# Mutating a minibinder against a DUF218 domain-containing protein

The target is a DUF218 domain-containing protein from the Parcubacteria group.

Target sequence: MAEKDALVVVFGYGCHLTESMRRYLDRVVSFVERNNVVAIIVTGGYTNRKSAPGISEAGMMAAYLKKQGVTVPILLEKMAVTTNENLRGVARIANERRLSDRRVVVFCDNARGLKVKILARLILGHWPEIKTHKLTKGLAAKIKQLVIATPLDVLASQFPFFERMELRRKEHIMNNS

Starting minibinder, 69 residues: MKLTKEIKTMIATAIAFDLKRLKKKGGLLSDDDQDDILKLLASQLRDADGADDEDIDEVIDMIREILRQ

The two are predicted to dock like this:
Amino acid sequence: MAEKDALVVVFGYGCHLTESMRRYLDRVVSFVERNNVVAIIVTGGYTNRKSAPGISEAGMMAAYLKKQGVTVPILLEKMAVTTNENLRGVARIANERRLSDRRVVVFCDNARGLKVKILARLILGHWPEIKTHKLTKGLAAKIKQLVIATPLDVLASQFPFFERMELRRKEHIMNNS
Amino acid sequence: MKLTKEIKTMIATAIAFDLKRLKKKGGLLSDDDQDDILKLLASQLRDADGADDEDIDEVIDMIREILRQ
Repeated sequence: MAEKDALVVVFGYGCHLTESMRRYLDRVVSFVERNNVVAIIVTGGYTNRKSAPGISEAGMMAAYLKKQGVTVPILLEKMAVTTNENLRGVARIANERRLSDRRVVVFCDNARGLKVKILARLILGHWPEIKTHKLTKGLAAKIKQLVIATPLDVLASQFPFFERMELRRKEHIMNNS
Repeated sequence: MKLTKEIKTMIATAIAFDLKRLKKKGGLLSDDDQDDILKLLASQLRDADGADDEDIDEVIDMIREILRQ
């Protein structure tokens, strides 16, 4: 019997299908071709409201994966704009589809890998496998993620006022990109 | 590129803070899980232009020391 062991989760990185984004998503296609995958959850909301109005990260990724011939179910989480929201959306969809006990394999950018792994333990209740792709250039961005963003997102996962602060800050960024 | 001692300390302190919270919340972090996370951290820092293996090793050693306390 063919095994449908893994639930693949794909984090967005902007709403534009750049060359780097295509290479990232091609790695997801390759993984699904070579492994037993029950479904793919693509997650990410409307983060480039100025340059890509009406396009969510999840919608763009799903369209590309379908065009590349992916036949497993592709489930969209289109509302999240923070890592905590991404993971809560993944948890909700996995629960609705009775996939909460599956092996989770996460694809994300190279600057967020550790943050996603830690928050997934807190939000999904078990450790995912993390597959990163080089979408973020520069050491400063990596340090900012490790030193500032990860501790704040860990606090935001547990304390609503930190989450509200993060969402307000993110609104300004998304409306201007 | 070399990481300054200050930056290495900031990274180590921040990551140790996150890991201590997992340990405190009912043992969500086994020794094997800790090693997996530190391995991922090393990979993430290596992908950052300029972080060399010596700086990465120092950050990891700092984290382990903080967690032993």

All structures and binding outcomes described here come from computation, not measurement.

## L19V + L45M

The predicted effect of L19V + L45M is strongly negative relative to the starting design. In the binder's first helix, Leu19 only grazes target Ile118, and valine makes no consistent contact. In the second helix, Leu45 rests against target Leu146, which methionine scarcely reaches. Binder Ile11 also loses target Ile143. Looser hydrophobic packing may be responsible, but neither mutation can be singled out.

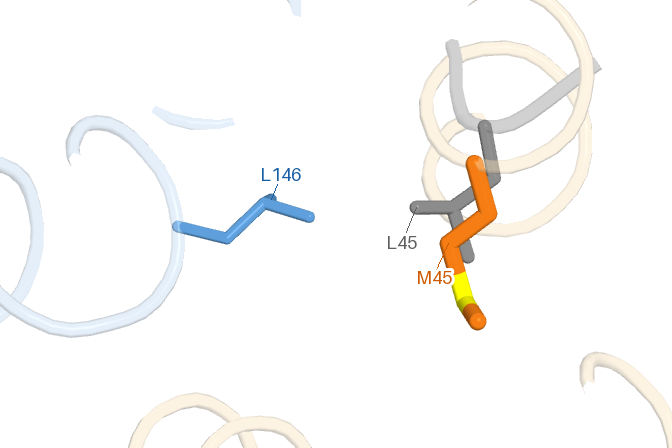
L45M beside target Leu146, with the old side chain in gray, the new one in orange and target residues in blue. Each close-up shows one of several predicted models, with close polar atoms joined by dashes; some don't hold up in repeat predictions, and the text doesn't count them.

## Q44E + D47S

With Q44E + D47S, the modelled interaction gets much weaker. Binder Gln44, in the second helix, hydrogen-bonds to the backbone of target Ala111 and Leu114; glutamate bonds to Gly113 and Leu114 instead. In the following loop, Ser47 makes hydrogen bonds to target Lys134 and Lys142, which Asp47 only brushed. Unlike glutamine, a charged glutamate cannot donate a hydrogen bond and is costly to bury, which may outweigh these gains.

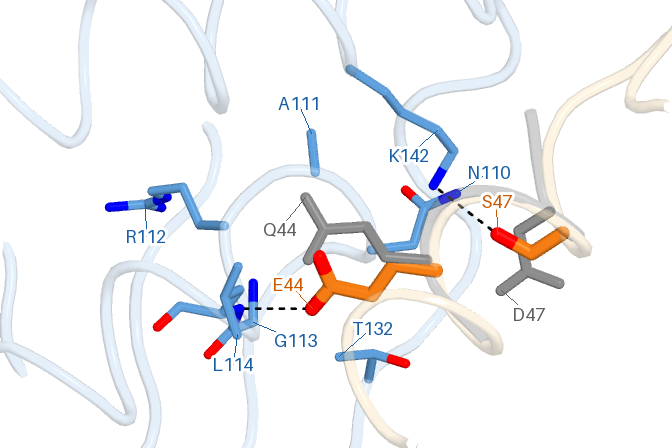
Q44E + D47S with target residues including Ala111, Gly113, Leu114 and Lys142.

## L19S + L22M

L19S + L22M is predicted to be highly deleterious, and no reliable binding pose emerges. Both positions are in the binder's first helix, where Leu19 is peripheral but Leu22 nestles against target Ile118, Leu122 and Trp127. Methionine may fit that patch less well, or serine may weaken the helix.

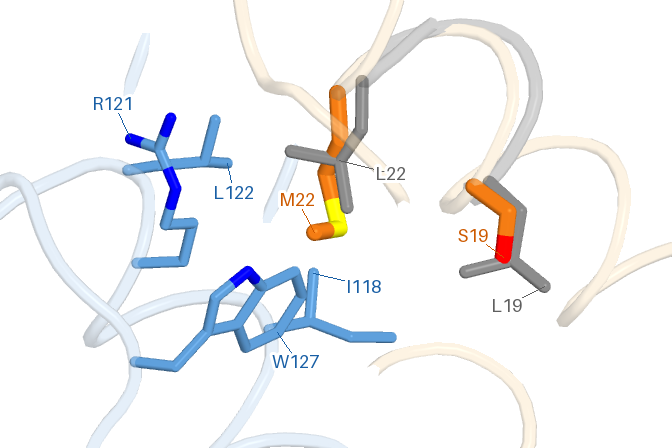
L19S + L22M near target Ile118, Arg121, Leu122 and Trp127.

## L3K + I15Y

The variant L3K + I15Y is far inferior by the score and cannot be placed on the target with confidence. Leu3, in the binder's N-terminal loop, lies against target Leu139, while Ile15 in the first helix meets target Leu114 and Leu146. Lysine brings charge to a nonpolar contact and tyrosine probably crowds the two leucines; either could be enough.

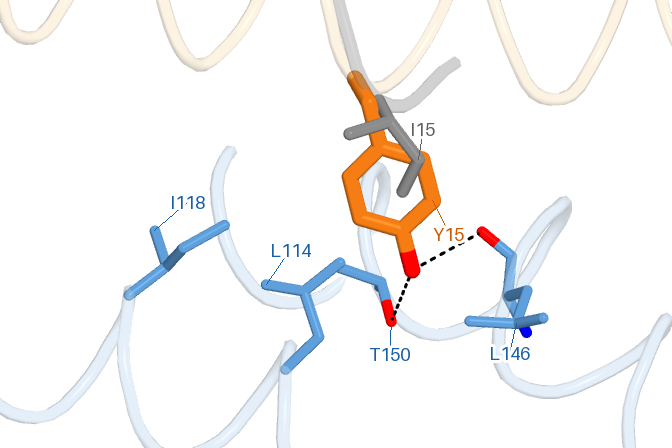
I15Y among target Leu114, Ile118, Leu146 and Thr150.

## L28M + D49F

L28M + D49F has a large negative predicted effect. In the loop between the binder's helices, Met28 keeps leucine's contacts with target Arg121 and adds Leu122. Binder Asp49, in a later loop, hardly meets the target, whereas phenylalanine lies across target Leu139, Lys142, Ile143 and Leu146. Meanwhile, binder Ile11 and Ile15 lose Ile143 and Leu146, respectively. The ring may simply be displacing existing packing.

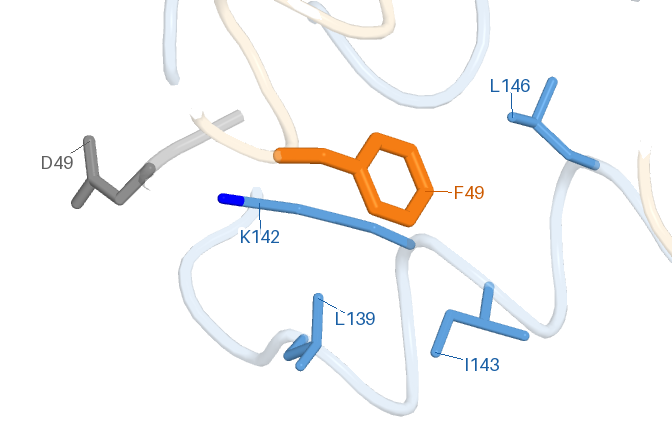
D49F with target Leu139, Lys142, Ile143 and Leu146, the old binder superimposed on the new pose.

## L19I + L22R

For L19I + L22R, the modelled interaction is much weaker, with no trustworthy pose. Isoleucine is a modest change at the binder's peripheral position 19. Arginine at 22 is the likelier problem, since it puts a positive charge where leucine covered target Ile118, Leu122 and Trp127, close to the target's own Arg121.

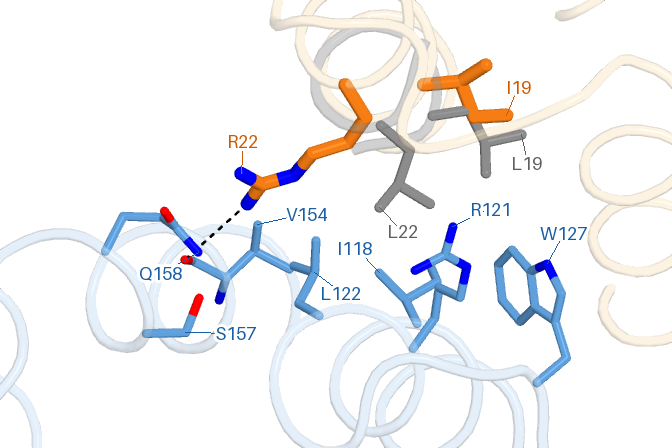
L19I + L22R with target residues including Ile118, Arg121, Leu122 and Trp127.

## D18M + D47T

D18M + D47T is inferior by the score. Asp18, in the binder's first helix, touches target Val154, and methionine extends this to Ile118 and Thr150. Binder Thr47 gains a hydrogen bond to target Lys142, while binder Ile15 loses target Leu146. The contacts do not readily explain the decline, though removing two acidic residues could be unhelpful against this lysine- and arginine-rich surface.

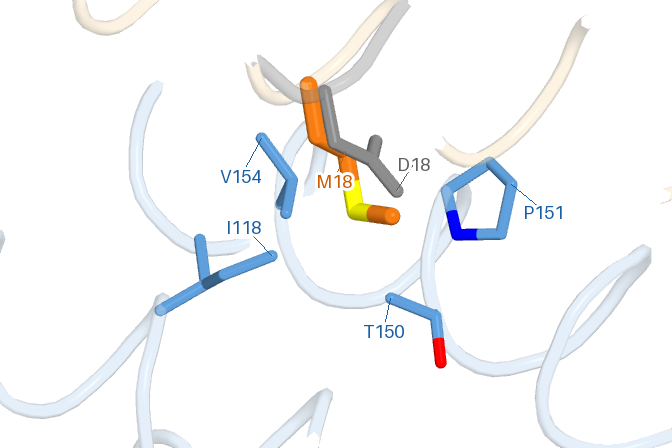
D18M beside target Ile118, Thr150, Pro151 and Val154.

## L41N

On its own, L41N is predicted to be severely deleterious, leaving no dependable pose. Leu41 projects from the binder's second helix onto target Leu114 and Leu146. Asparagine is shorter, polar and less favorable in a helix, and those leucines offer its amide no side-chain partner. This position appears to need a hydrophobic residue.

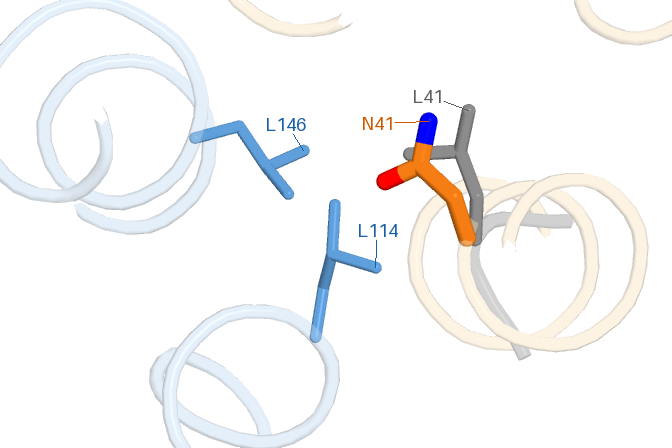
L41N next to target Leu114 and Leu146.

## L28I

L28I is predicted to be neutral, so the starting design remains the current lead. The binder's Leu28 leans on target Arg121 and hydrogen-bonds to it through the backbone, whereas isoleucine holds no lasting contact. Binder Asp18 and Arg21 pick up target Pro151 and Val154, respectively. The loop contact seems dispensable, or easily compensated.

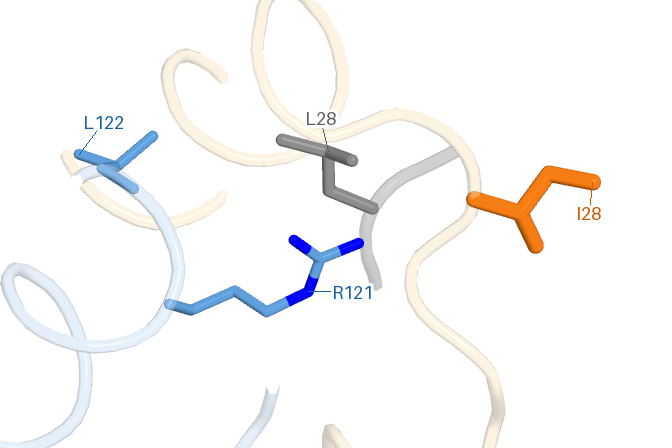
L28I near target Arg121 and Leu122.

## L3N + I7V

The modelled interaction weakens sharply with L3N + I7V. Binder Asn3 largely gives up leucine's contact with target Leu139, although Val7, in the first helix, still reaches target Ile143. Binder Met1, Ile11 and Phe17 also lose target Leu139, Ile143 and Leu155, respectively. Trimming two hydrophobic side chains may loosen the whole helix, despite new hydrogen bonds elsewhere.

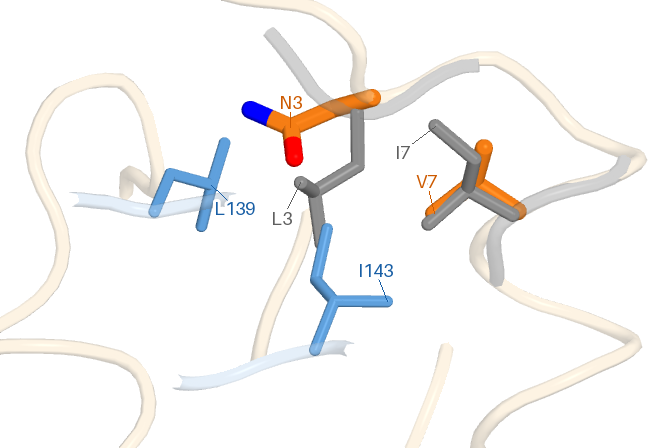
L3N + I7V beside target Leu139 and Ile143.

## L3M + L40Y

By the score, L3M + L40Y is markedly inferior. Binder Met3 only skims target Leu139. In the second helix, Tyr40 contacts the same target residues as leucine: Gly113, Leu114, Lys117 and Ile130. However, binder Gln44 loses its hydrogen bonds to the target backbone, and binder Leu45 leaves target Leu146. The larger ring may be levering this helix out of position.

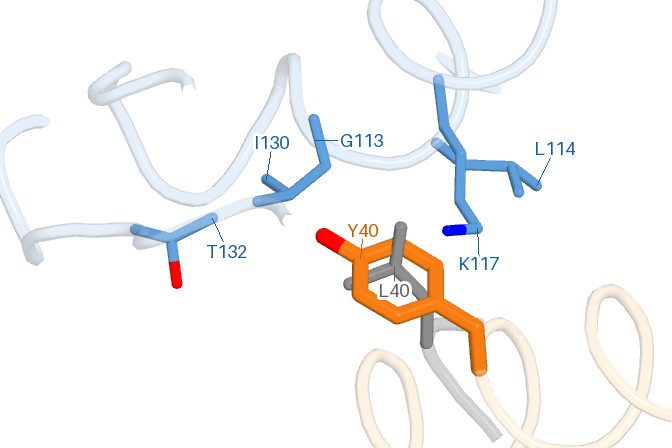
L40Y among target Gly113, Leu114, Lys117, Ile130 and Thr132.

## I11Y + F17P

I11Y + F17P has a strongly negative predicted effect and yields no credible pose. In the binder's first helix, Ile11 sits against target Ile143 and Val147, and Phe17 against target Pro151 and Leu155. Tyrosine may be too bulky at 11, while proline both removes an aromatic contact and tends to break a helix. Their contributions cannot be separated.

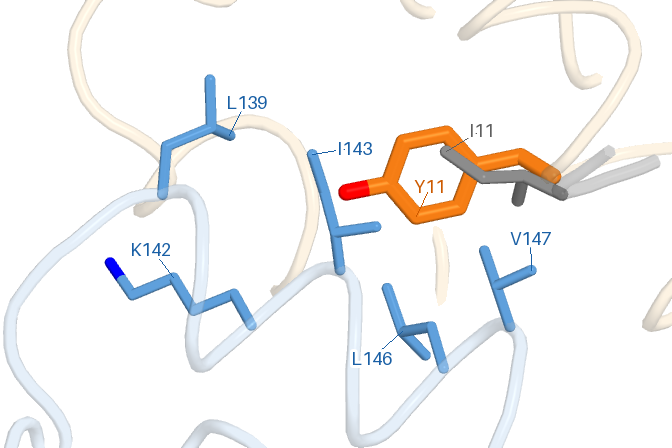
I11Y with target Leu139, Lys142, Ile143, Leu146 and Val147.

## I15V

I15V is predicted to be beneficial, and this variant becomes the current lead. One carbon shorter than isoleucine, the binder's Val15 keeps target Leu114 but no longer reaches Leu146. Binder Arg21 gains target Val154, and binder Ile37 loses target Lys117. The contacts alone do not account for the gain, but a smaller residue may let the first helix settle better, consistent with the poor result of the Tyr15 variant.

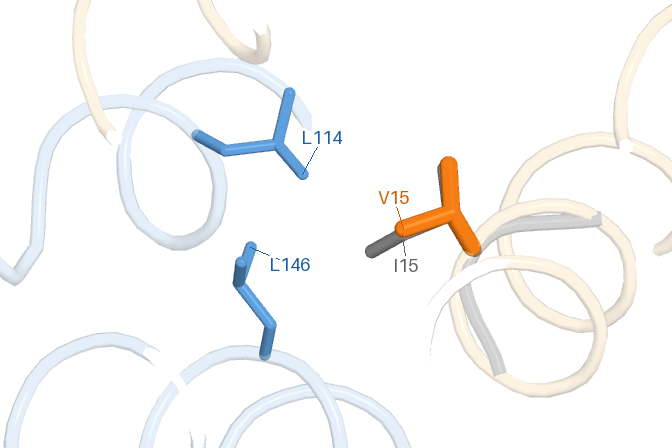
I15V beside target Leu114 and Leu146.

## L22Q

Adding L22Q makes the modelled interaction far weaker, and the pose becomes uncertain. In the current lead, binder Leu22 lies against target Arg121, Leu122 and Trp127. This single mutation isolates the position: a polar amide apparently cannot replace leucine on this largely nonpolar patch. Given the methionine and arginine variants, shape may matter as well as hydrophobicity.

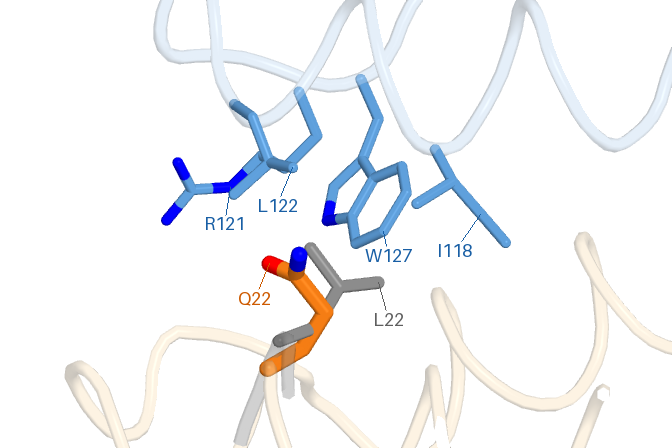
L22Q with target Ile118, Arg121, Leu122 and Trp127.

## R21V + I37L

The predicted effect of R21V + I37L is positive, and both mutations join I15V in the current lead. In the binder's first helix, Val21 keeps arginine's contact with target Val154 but forfeits its hydrogen bond to Gln158. In the second, Leu37 retains target Leu114 and Trp127 and recovers Lys117. Less positive charge near a basic target, or leucine's better fit and helix preference, could each contribute.

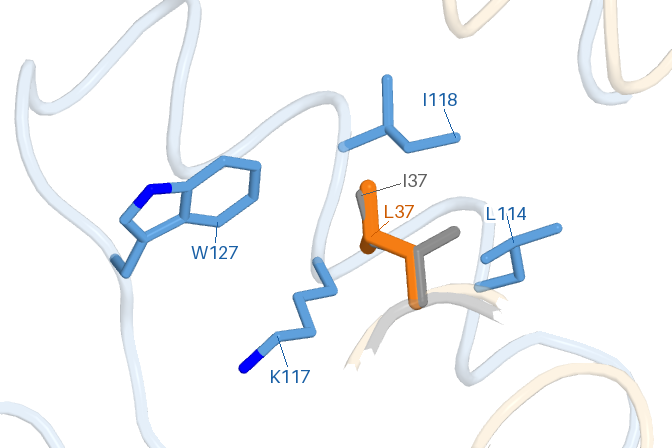
I37L among target Leu114, Lys117, Ile118 and Trp127.

## D33E

With D33E the modelled interaction is essentially unchanged, and the mutation is not kept. Asp33, in the binder's second helix, both touches and hydrogen-bonds to target Trp127, and glutamate does the same. The site seems to accept a carboxylate on either length of side chain.

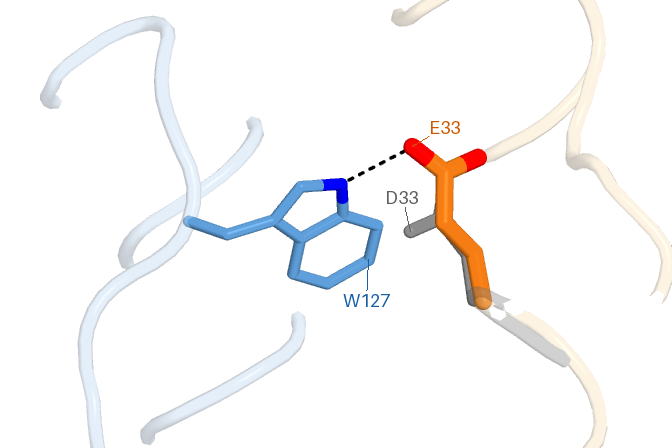
D33E next to target Trp127.

## L37M + L45Q

L37M + L45Q is inferior to the current lead by the score. Binder Met37 keeps leucine's contacts and adds target Ile118, Gln45 still meets target Leu146, and the first helix gains contacts too. More contact is evidently not enough. A polar amide against Leu146, or methionine's flexibility, may be the cost; both variants that replace binder Leu45 fare worse, though neither changes it alone.

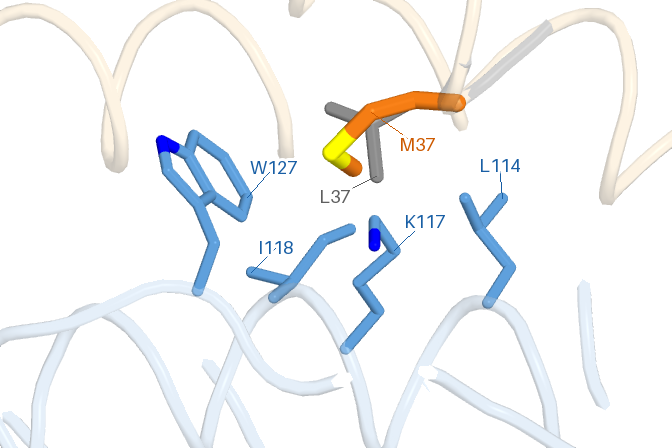
L37M with target Leu114, Lys117, Ile118 and Trp127.

## D47S

Alone, D47S is predicted to be neutral and is not carried forward. In the current lead, the binder's loop residue Asp47 hydrogen-bonds to target Asn110 and forms a salt bridge with Lys142; serine keeps only a hydrogen bond to Lys142. That tolerance points toward Q44E as the damaging half of the earlier pair, although the background differs.

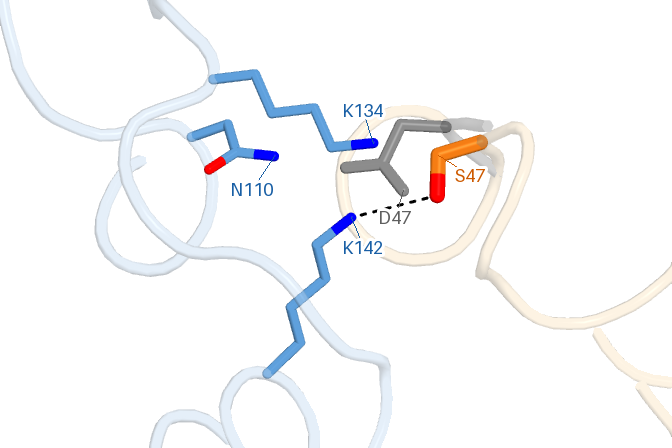
D47S near target Asn110, Lys134 and Lys142.

## What this target wants from a binder

The best design carries I15V + R21V + I37L and is predicted to bind more strongly than the start, with a confidently modelled interface.

Final sequence: MKLTKEIKTMIATAVAFDLKVLKKKGGLLSDDDQDDLLKLLASQLRDADGADDEDIDEVIDMIREILRQ

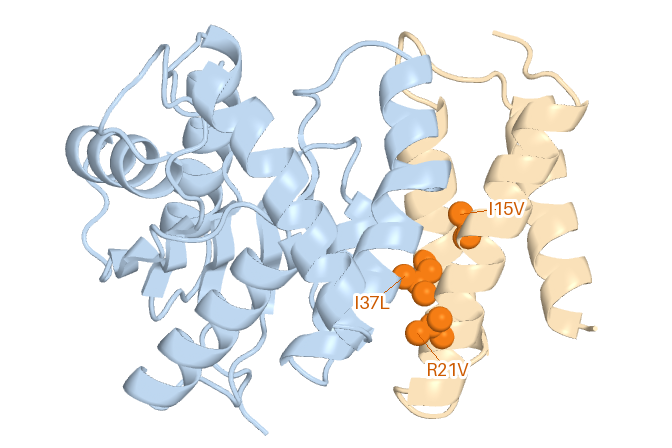
The whole final complex, with the target in pale blue, the binder in pale orange and side chains that differ from the start as orange spheres.

The predictions favor two binder helices presenting moderately sized hydrophobic side chains. The clearest requirements are Leu22, against target Ile118, Arg121, Leu122 and Trp127, and Leu41, against target Leu114 and Leu146. Binder position 15 prefers the smaller valine, and Val21 with Leu37 is favored as a pair. Binder Ile7, Ile11, Phe17, Leu40 and Leu45 extend the packing and seem best retained, as does Leu3, though they are only ever changed alongside another mutation.

Among polar contacts, the models favor neutral glutamine at binder position 44, facing the backbone of target Ala111 and Leu114. Either acidic residue serves at 33, beside target Trp127, and binder loop positions 28 and 47 tolerate isoleucine and serine, respectively.

The predictions argue against polar residues at binder positions 22 and 41 and, less certainly, against aromatic rings at 11, 15, 40 and 49 or proline within a helix. On this surface, a close fit appears to matter more than additional contacts.